# Recognition of a DUF2867 protein by a helical minibinder

The target was a DUF2867 domain-containing protein from Alphaproteobacteria. Its site was largely helical, with a hydrophobic stretch bordered by loops and charged side chains. The binder had 65 residues and three helices.

Target sequence: MDRPSLNEALSASRWTSVDFPSHSEIHADFVSRASLVESYRFELPVADMTVTDIFLGIFGGKPGWMKAAIILRNIAVKPFGIETPLVADVLSNARRTTYRVGETIWAWPIFTLTGDELVAGRDNKHLDFRVSVLKSVENGGQFATVSTVCVTHNRAGEIYLKTILPIHKHGIRFLISRALSGYVHPTIPR

Starting binder: SFLAFFLRLFKRLMAFLRRARRTGGRGFSRRERRLLREARAVAEALSQDDDDDTAASILRRRYGQ

Modelled complex:
């Protein structure tokens, strides 16, 4: 046995669940009001990975079945007035590797982009959410923490969030695991 | 269950899409035309393979090779 299968690599998670990083650009007031705070930390394969590259490696392309699930979710929540990304944005595949604040990365406007952190998300009348990729250095190792923070504004938003939370957790963990498998399990040349 | 809800929604959308294809969309309201665009989008998403031509796949190759 010389190497694990792709399924074995994906199931052998290389991320850990951690507390929200306090030095994030997501304001403490926003985090303290959040109904959802999830943070996942993992070691980077190389020190020069940018936060944009980390974000795109995770979110910059989704399998078609996941895109379909997102569109179905958007249809289901539309009668409740929850703003959702444009269908064209969900179907598109991001090919750009450089971005600025105010532009949309994948389906989400960028709120913050520094050398150490990218924060993207969307606000609407039922809930606001942020996704953050934060780089850090610990004990000589290079790390990234991916965080999801969601503030609900009303009971409809709270019920919606509770309903989708397990699927959201699975989706984020799947995308992180897929990205890490690609970094740690190099392609064998032909 | 939650899965059962989404499967029912999916089945309804595909049935709606099939009906629209048979009728050519004649007599559809503005709301129905919006739903038709969404149903077509679901069908398109499911037809997409995992494509090696996405930012994610490019970056996986860049940092994995």
């Amino acid at each position: 046995m010389d190497r694990p299968s792709l399924n074995e690599a994906l199931s052998a998670s290389r991320w850990t669940s951690v507390d929200f990083p306090s030095h994030s650009e997501i304001h403490a007031d926003f985090v303290s009001r959040a109904s959802l705070v999830e943070s996942y930390r993992f070691e980077l394969p190389v020190a020069d990975m940018t936060v944009t590259d980390i974000f795109l490696g995770i979110f910059g392309g989704k399998p078609g079945w996941m895109k379909a699930a997102i569109i179905l979710r958007n249809i289901a929540v539309k009668p409740f007035g929850i703003e959702t990304p444009l269908v064209a944005d969900v179907l598109s595949n991001a090919r750009r590797t450089t971005y600025r604040v105010g532009e949309t990365i994948w389906a989400w406007p960028i709120f913050t982009l520094t050398g150490d952190e990218l924060v993207a998300g969307r606000d609407n009348k039922h809930l606001d959410f942020r996704v953050s990729v934060l780089k850090s250095v610990e004990n000589g190792g290079q790390f990234a923490t991916v965080s999801t923070v969601c503030v609900t504004h009303n009971r409809a938003g709270e019920i919606y969030l509770k309903t989708i939370l397990p699927i959201h957790k699975h989706g984020i963990r799947f995308l992180i695991s897929r990205a890490l498998s690609g970094y740690v399990h190099p392609t064998i040349p032909r | 269950s939650f899965l059962a809800f989404f499967l029912r929604l999916f089945k309804r959308l595909m049935a709606f899409l099939r009906r629209a294809r048979r009728t050519g969309g004649r007599g559809f309201s503005r709301r129905e035309r919006r739903l038709l665009r969404e149903a077509r989008a679901v069908a398109e998403a499911l037809s997409q393979d995992d494509d090696d031509d996405t930012a994610a796949s490019i970056l996986r190759r860049r940092y994995g090779q």

Nothing was measured at the bench: the structures were computed, and each effect was judged from the predicted interface. Every step applied its replacements to the running best binder and was compared with it.

## Step 1: F5W + Q48S + D53V + L59A

Binder Phe5 rested on target Ala76, and Gln48 hydrogen-bonded to target Lys67. Binder Leu59 grazed target Tyr183, while its Asp53 had no steady partner. The predicted effect was much weaker binding, and the starting design stayed. No reliable pose emerged, so the cause could not be located.

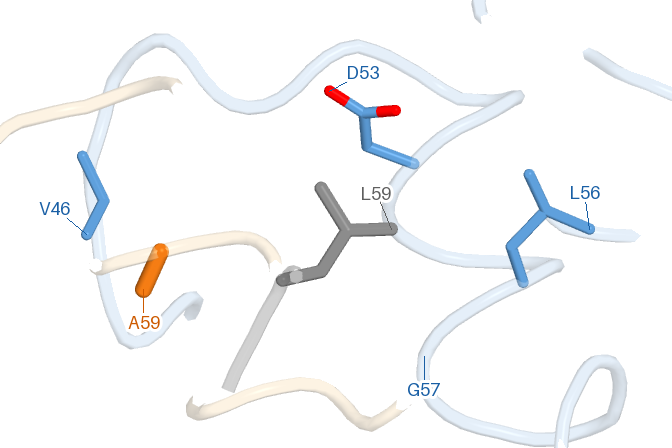
L59A near target Val46, Asp53 and Leu56, with the old side chain gray, the new one orange and target residues blue. Each close-up shows one of several predicted models, with close polar atoms joined by dashes; the text counts only contacts that most of the models share.

## Step 2: D50W + A55N + A56G + Y63H

Binder Asp50 lay against target Pro63, and Ala55 and Ala56 had no lasting contacts. Binder Tyr63 covered target Val46 and Met49 and hydrogen-bonded to target Asp53. Modelled affinity came out far lower, and the set was dropped. The pose was uncertain, but the shorter histidine may have missed tyrosine's partners.

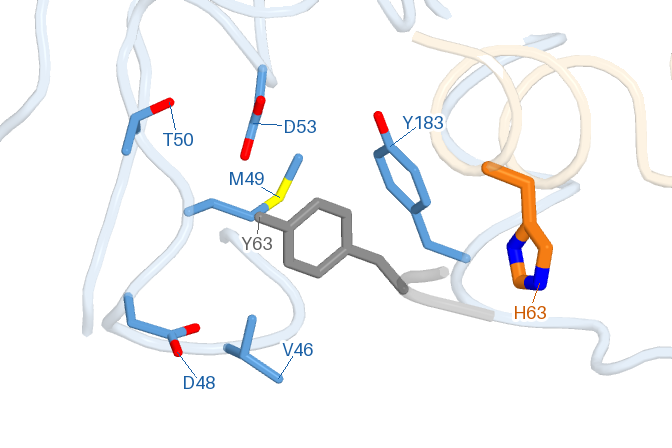
Y63H, overlaid on the earlier pose, near target Val46, Met49 and Asp53.

## Step 3: F5I + Q48A

Binder Phe5 and Gln48 still met target Ala76 and Lys67, respectively. The pair counted as a predicted loss for binding and was discarded. Neither new residue held a steady contact, and binder Glu38 lost its salt bridge to target Lys78. Both shorter side chains probably fell short of their partners.

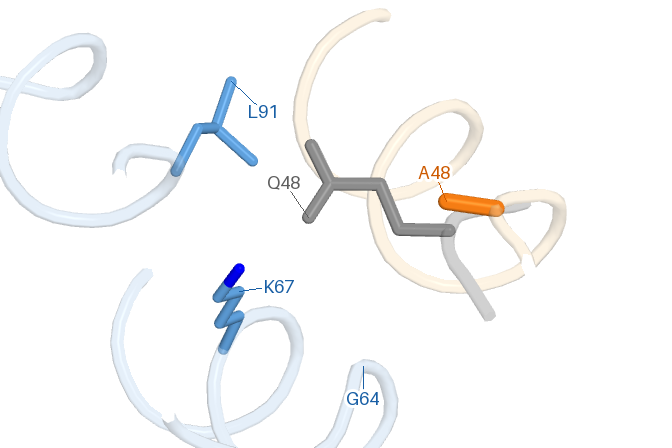
Q48A near target Gly64, Lys67 and Leu91.

## Step 4: L3F + F6L + A56D + Q65L

Binder Phe6 pressed on target Leu72 and Arg73, whereas Leu3, Ala56 and Gln65 had no regular partners. The variant was predicted to be a tighter partner and became the running best.

Binder Leu6 kept target Leu72, Phe3 brushed target Ile167, and Leu65 reached target Val46. Binder Asp56 settled against target Gly182 and Pro186 and hydrogen-bonded to target Thr187. Giving idle positions polar and nonpolar partners plausibly helped, though no replacement was tested alone.

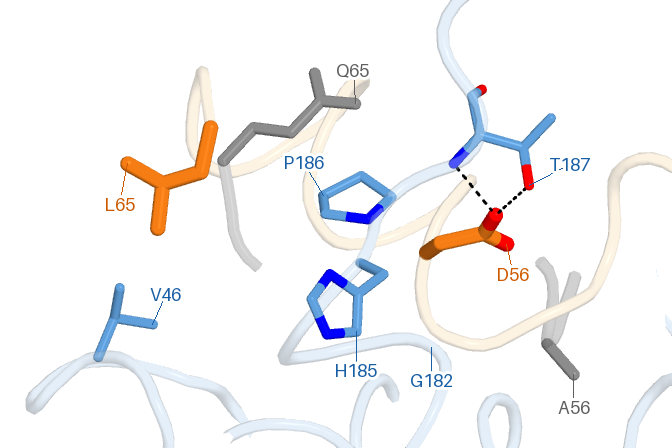
A56D and Q65L near target Val46, Gly182 and Thr187, with the old binder overlaid on the new pose.

## Step 5: F3M + Q48M + I58Q + R60N

Binder Gln48 now hydrogen-bonded to target Lys67 and the Leu91 backbone, and Ile58 lay on target Asp53 and Leu56. Binder Phe3 and Arg60 only skimmed target Ile167 and Thr187. Computed binding became much weaker, and the set was rejected.

Binder Met48 touched the same partners without hydrogen bonds, and Gln58 moved to target Arg95. These losses may have outweighed Met3's packing on target Ile167 and Asn60's bond to the target Gly182 backbone.

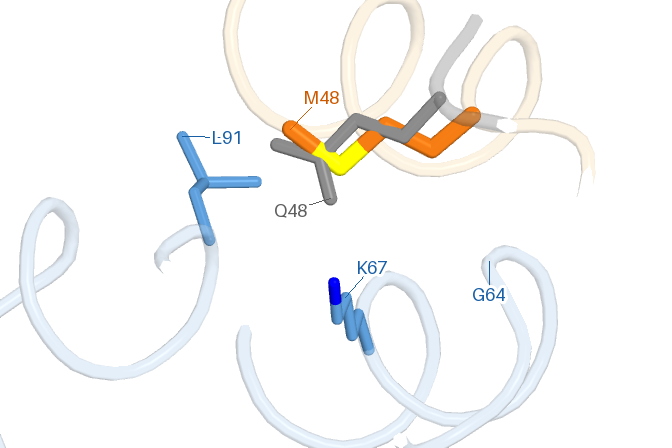
Q48M beside target Lys67 and Leu91.

## Step 6: E38Q + A41W

In the binder's second helix, Glu38 touched target Ile75 and Ala41 touched target Ile71. Predicted affinity rose, and both replacements were carried forward. Binder Gln38 retained its contact, while Trp41 spanned target Ile71 and Val87. The broad indole probably covered hydrophobic surface beyond alanine's reach, although its contribution was not separated from that of Gln38.

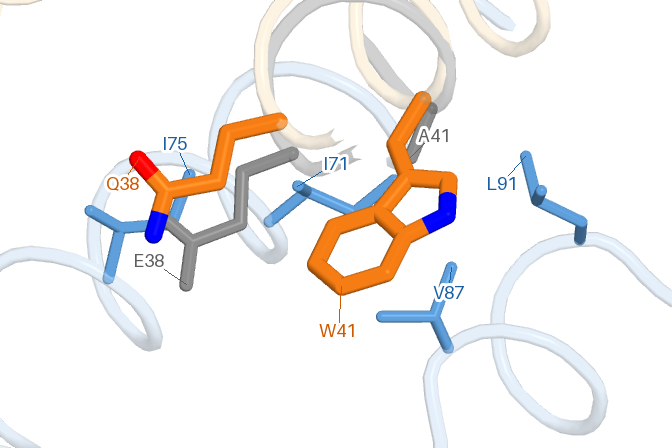
A41W and E38Q near target Ile71, Ile75 and Val87.

## Step 7: D53N + A55P

Binder Asp53 lightly touched target Arg178 and Gly182, and Ala55 nestled against target Gly57, Ala179 and Tyr183. The model indicated a large loss for binding, so the running best stood. No dependable pose was found. Proline, with its rigid ring and missing amide hydrogen, may have fitted this close approach poorly.

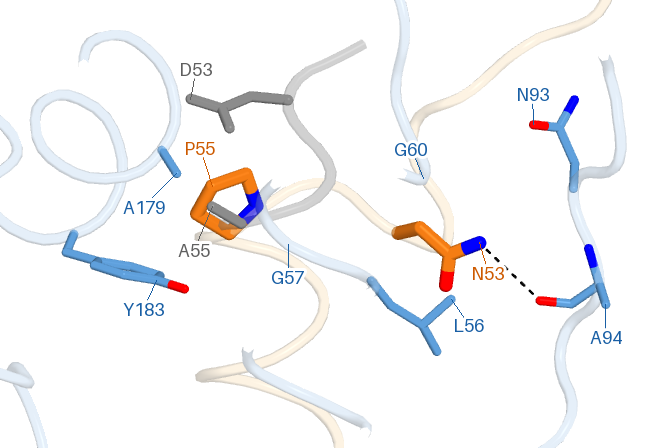
A55P and D53N near target Gly57, Ala179 and Tyr183.

## Step 8: Q48M + D51L

Binder Gln48 held its hydrogen bonds to target Lys67 and Leu91, while Asp51 had no fixed partner. The variant was expected to be a far looser partner and was set aside. Its placement was uncertain, but removing polar groups from this binder loop, including glutamine's amide, was a plausible cause.

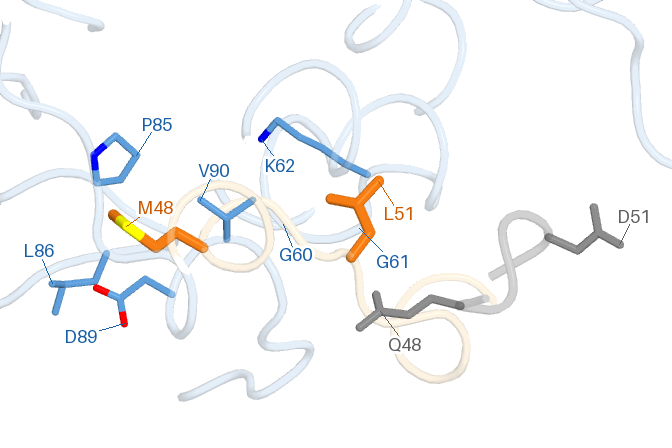
Q48M and D51L, overlaid on the earlier pose, near target Gly61, Lys62 and Leu86.

## Step 9: L6D + A55S

Binder Leu6 sat on target Leu72, and Ala55 on target Gly57, Ala179 and Tyr183. Binding was predicted to weaken greatly, and neither replacement was kept. The model gave no trustworthy pose. Burying a carboxylate against leucine would be costly, and serine's hydroxyl may have added to the mismatch.

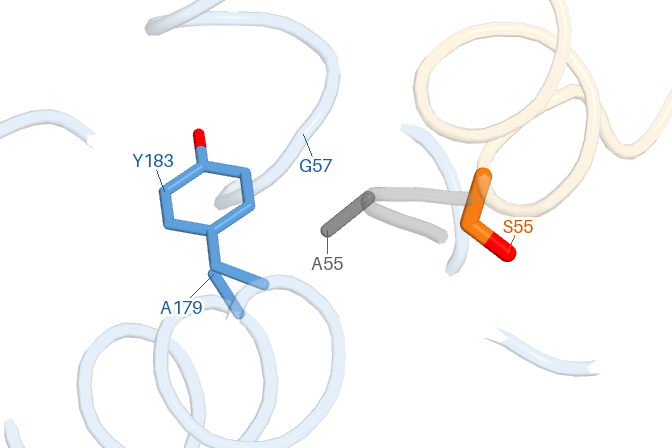
A55S, overlaid on the earlier pose, near target Gly57, Ala179 and Tyr183.

## Step 10: F5Y + Q48W + I58M + Y63F

Binder Phe5 met target Ala76, Gln48 bonded to target Lys67 and Leu91, and Ile58 met target Asp53 and Leu56. Binder Tyr63 hydrogen-bonded to target Asp53 and the Thr50 backbone. Computed affinity fell sharply, and the set was abandoned. No pose was convincing, but losing both the tyrosine hydroxyl and the glutamine amide may have removed polar anchors.

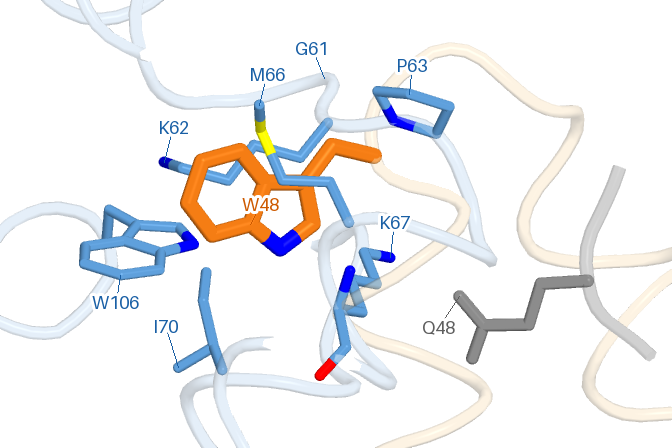
Q48W, overlaid on the earlier pose, near target Pro63, Met66 and Lys67.

## Step 11: A55V + R60S

Binder Ala55 faced target Gly57, Ala179 and Tyr183, while Arg60 bonded to the target Thr187 backbone and lay on target Pro189. The pair amounted to a heavy predicted loss and was not retained. The pose was again unresolved. Branched valine may have crowded its site, and serine lacked arginine's reach.

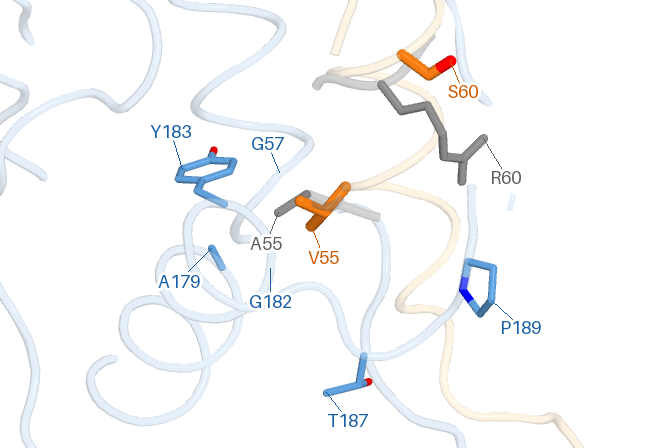
A55V and R60S near target Gly57, Tyr183 and Thr187.

## Step 12: L46Y + D52G + D53E + R60D

Binder Leu46 packed against target Trp65 and Ala68. The binder's Asp52 backbone bonded to target Arg178, its Asp53 grazed that arginine, and its Arg60 held target Thr187 and Pro189. The model made this variant a looser partner, and it was dropped.

Binder Tyr46 kept leucine's contacts, but Gly52, Glu53 and Asp60 had no steady ones, and Asp56 lost its bond to the target Thr187 backbone. A new salt bridge from binder Asp50 to target Arg178 apparently did not compensate.

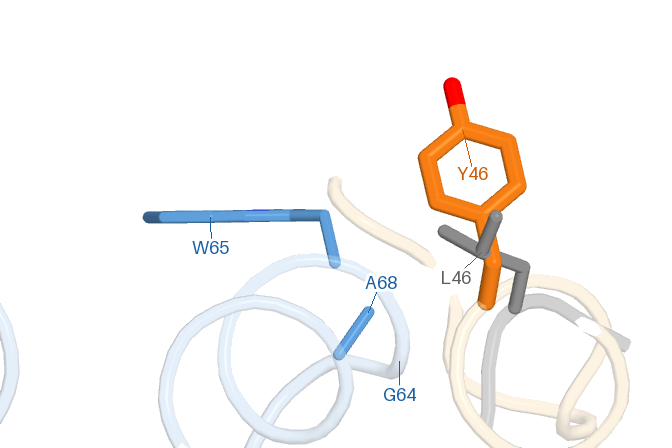
L46Y beside target Gly64, Trp65 and Ala68.

## Step 13: F2W + E44Q

Binder Phe2 fitted among target Arg73, Ala76, Thr163, Ile164 and Ile167, and Glu44 touched target Leu91. The computed effect was much weaker binding, leaving the running best unchanged. Binder Gln44 preserved its contact, but Trp2 retained only target Ile167. The larger ring was probably unable to occupy phenylalanine's niche.

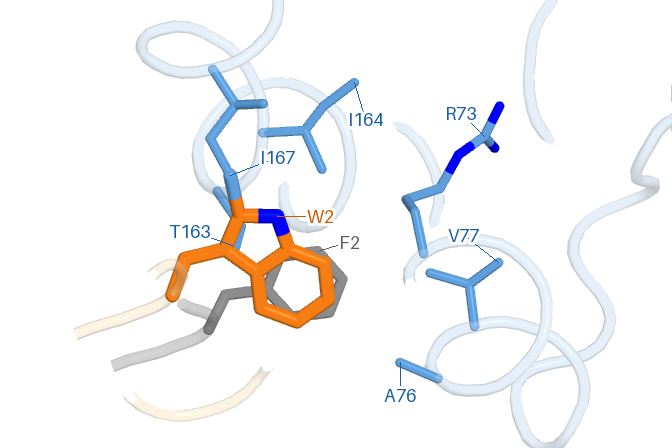
F2W near target Arg73, Ala76, Thr163 and Ile167.

## Step 14: F10K + D56E

Binder Phe10 rested on target Leu72, and Asp56 hydrogen-bonded to target Thr187. Predicted affinity ended far lower, and the pair was rejected. Binder Lys10 had no steady contact, Glu56 touched target Gly182 and His185 without the old bonds, and Phe2 slipped from much of its niche. Lysine likely suited the hydrophobic surface poorly, while glutamate may have been too long.

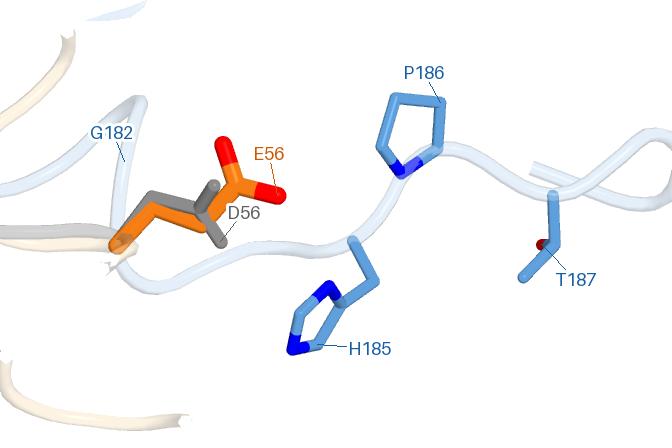
D56E near target Gly182, His185 and Thr187.

## Step 15: F5L + A55G

Binder Phe5 contacted target Ala76, and Ala55 contacted target Gly57, Ala179 and Tyr183. In the prediction this was neither gain nor loss, so the running best stayed. Binder Leu5 just reached target Ala76, and Gly55 made no lasting contact. This suggested that position 55 needed smallness more than it needed a methyl group.

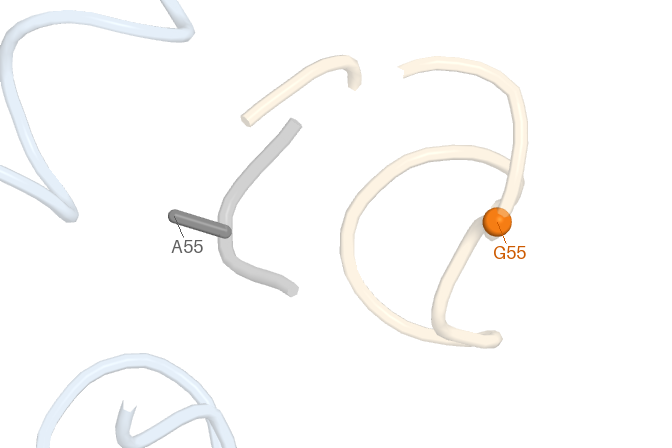
A55G, with the old binder overlaid on the new pose and no target residue close enough to draw.

## Step 16: L13Q + T54S

Binder Leu13 skimmed target Leu72 and Ile75, and Thr54 hydrogen-bonded to the target Gly61 backbone. A much looser partner was predicted, and the variant was discarded. Binder Gln13 lost contact, Ser54 switched to target Arg190, and Asp56 lost its bond to the target Thr187 backbone. These shifts did not readily explain so large a decline.

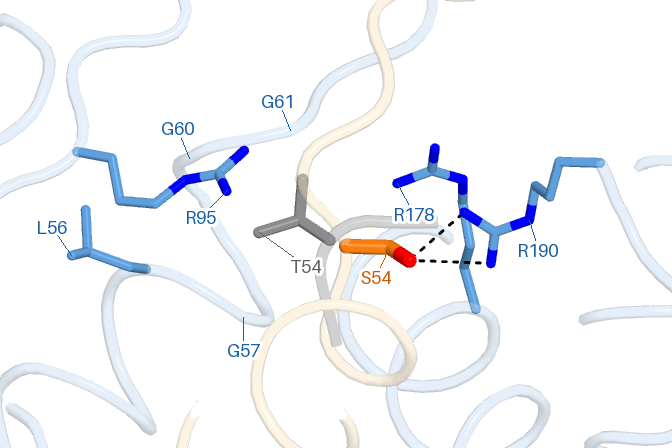
T54S near target Gly61, Arg178 and Arg190.

## Step 17: A45I + Q48T + D51Y

Binder Ala45 sat against target Lys67 and Ala68, Gln48 bonded to target Lys67 and Leu91, and Asp51 was unengaged. Modelled binding weakened severely, and the set was not adopted. No credible pose remained. Isoleucine may have wedged the helices apart, and threonine may have been too short to replace glutamine.

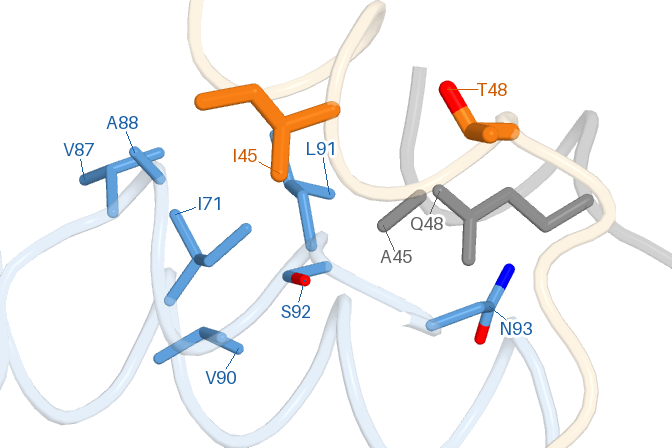
A45I and Q48T, overlaid on the earlier pose, near target Ile71, Val87 and Leu91.

## Step 18: F10Y + D53N + L59V

Binder Phe10 lay on target Leu72, its Asp53 brushed target Arg178 and Gly182, and its Leu59 met target Pro45 and Tyr183. Computed affinity was higher, and this variant became the running best.

The pose shifted. Binder Tyr10 kept target Leu72, Val59 moved onto target Asp53 and Leu56, and the Asn53 backbone bonded to target Arg95. Binder Asp51 formed a salt bridge with that arginine, and Ala55 made a backbone hydrogen bond with target Ala94. Engaging this target loop probably helped, though no single replacement could be credited. D53N had also appeared in step 7, so its effect seemed to depend on accompanying changes.

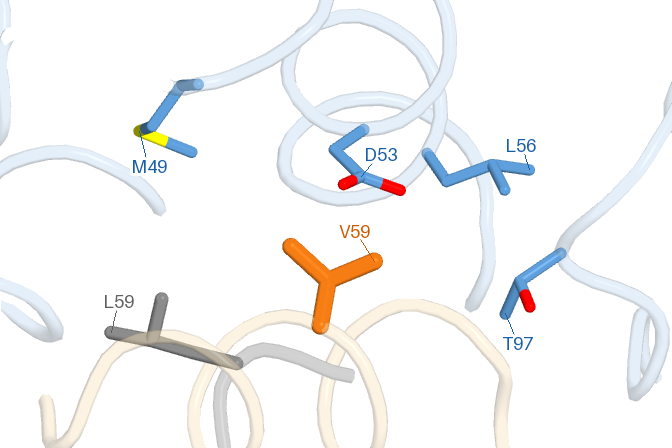
L59V near target Met49, Asp53 and Leu56, with the old binder overlaid on the new pose.

## The resulting design

The best design overall combined the replacements of steps 4, 6 and 18. It had a confidently modelled interface and was predicted to bind far better than the start.

Final binder: SFFAFLLRLYKRLMAFLRRARRTGGRGFSRRERRLLRQARWVAEALSQDDDDNTADSIVRRRYGL

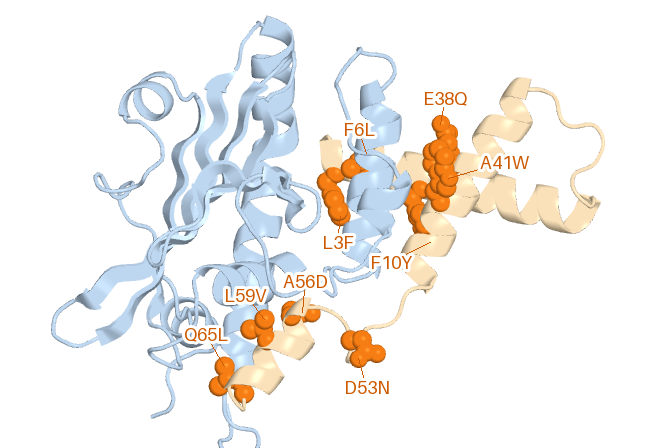
The final complex, with the target pale blue, the binder pale orange and side chains differing from the start as orange spheres.

## What the target asked of a binder

The predictions favored nonpolar cover for the target's hydrophobic stretch. Binder Phe2 filled the niche between target Ala76 and Ile167, Leu6, Leu9 and Tyr10 covered target Leu72, and Trp41 spanned target Ile71 and Val87. Small binder Ala45 and hydrophobic Leu46 met target Ala68.

Around this core, they favored polar groups with suitable reach. Binder Gln48 bonded to target Lys67 and Leu91, and Tyr63 to target Thr50 and Asp53. In the final pose, binder Asp51, Asp56 and Arg62 formed salt bridges with target Arg95, Arg178 and Asp53, respectively. Nearby, binder Val59 met target Leu56, and Leu65 met target Pro45 and Tyr183.

The predictions disfavored variants with charge at binder positions 6 or 10, tryptophan at 2, anything larger than alanine at 45 or 55, or a replacement of Gln48, Arg60 or Tyr63. Because replacements always came in groups, each of these preferences remained an inference.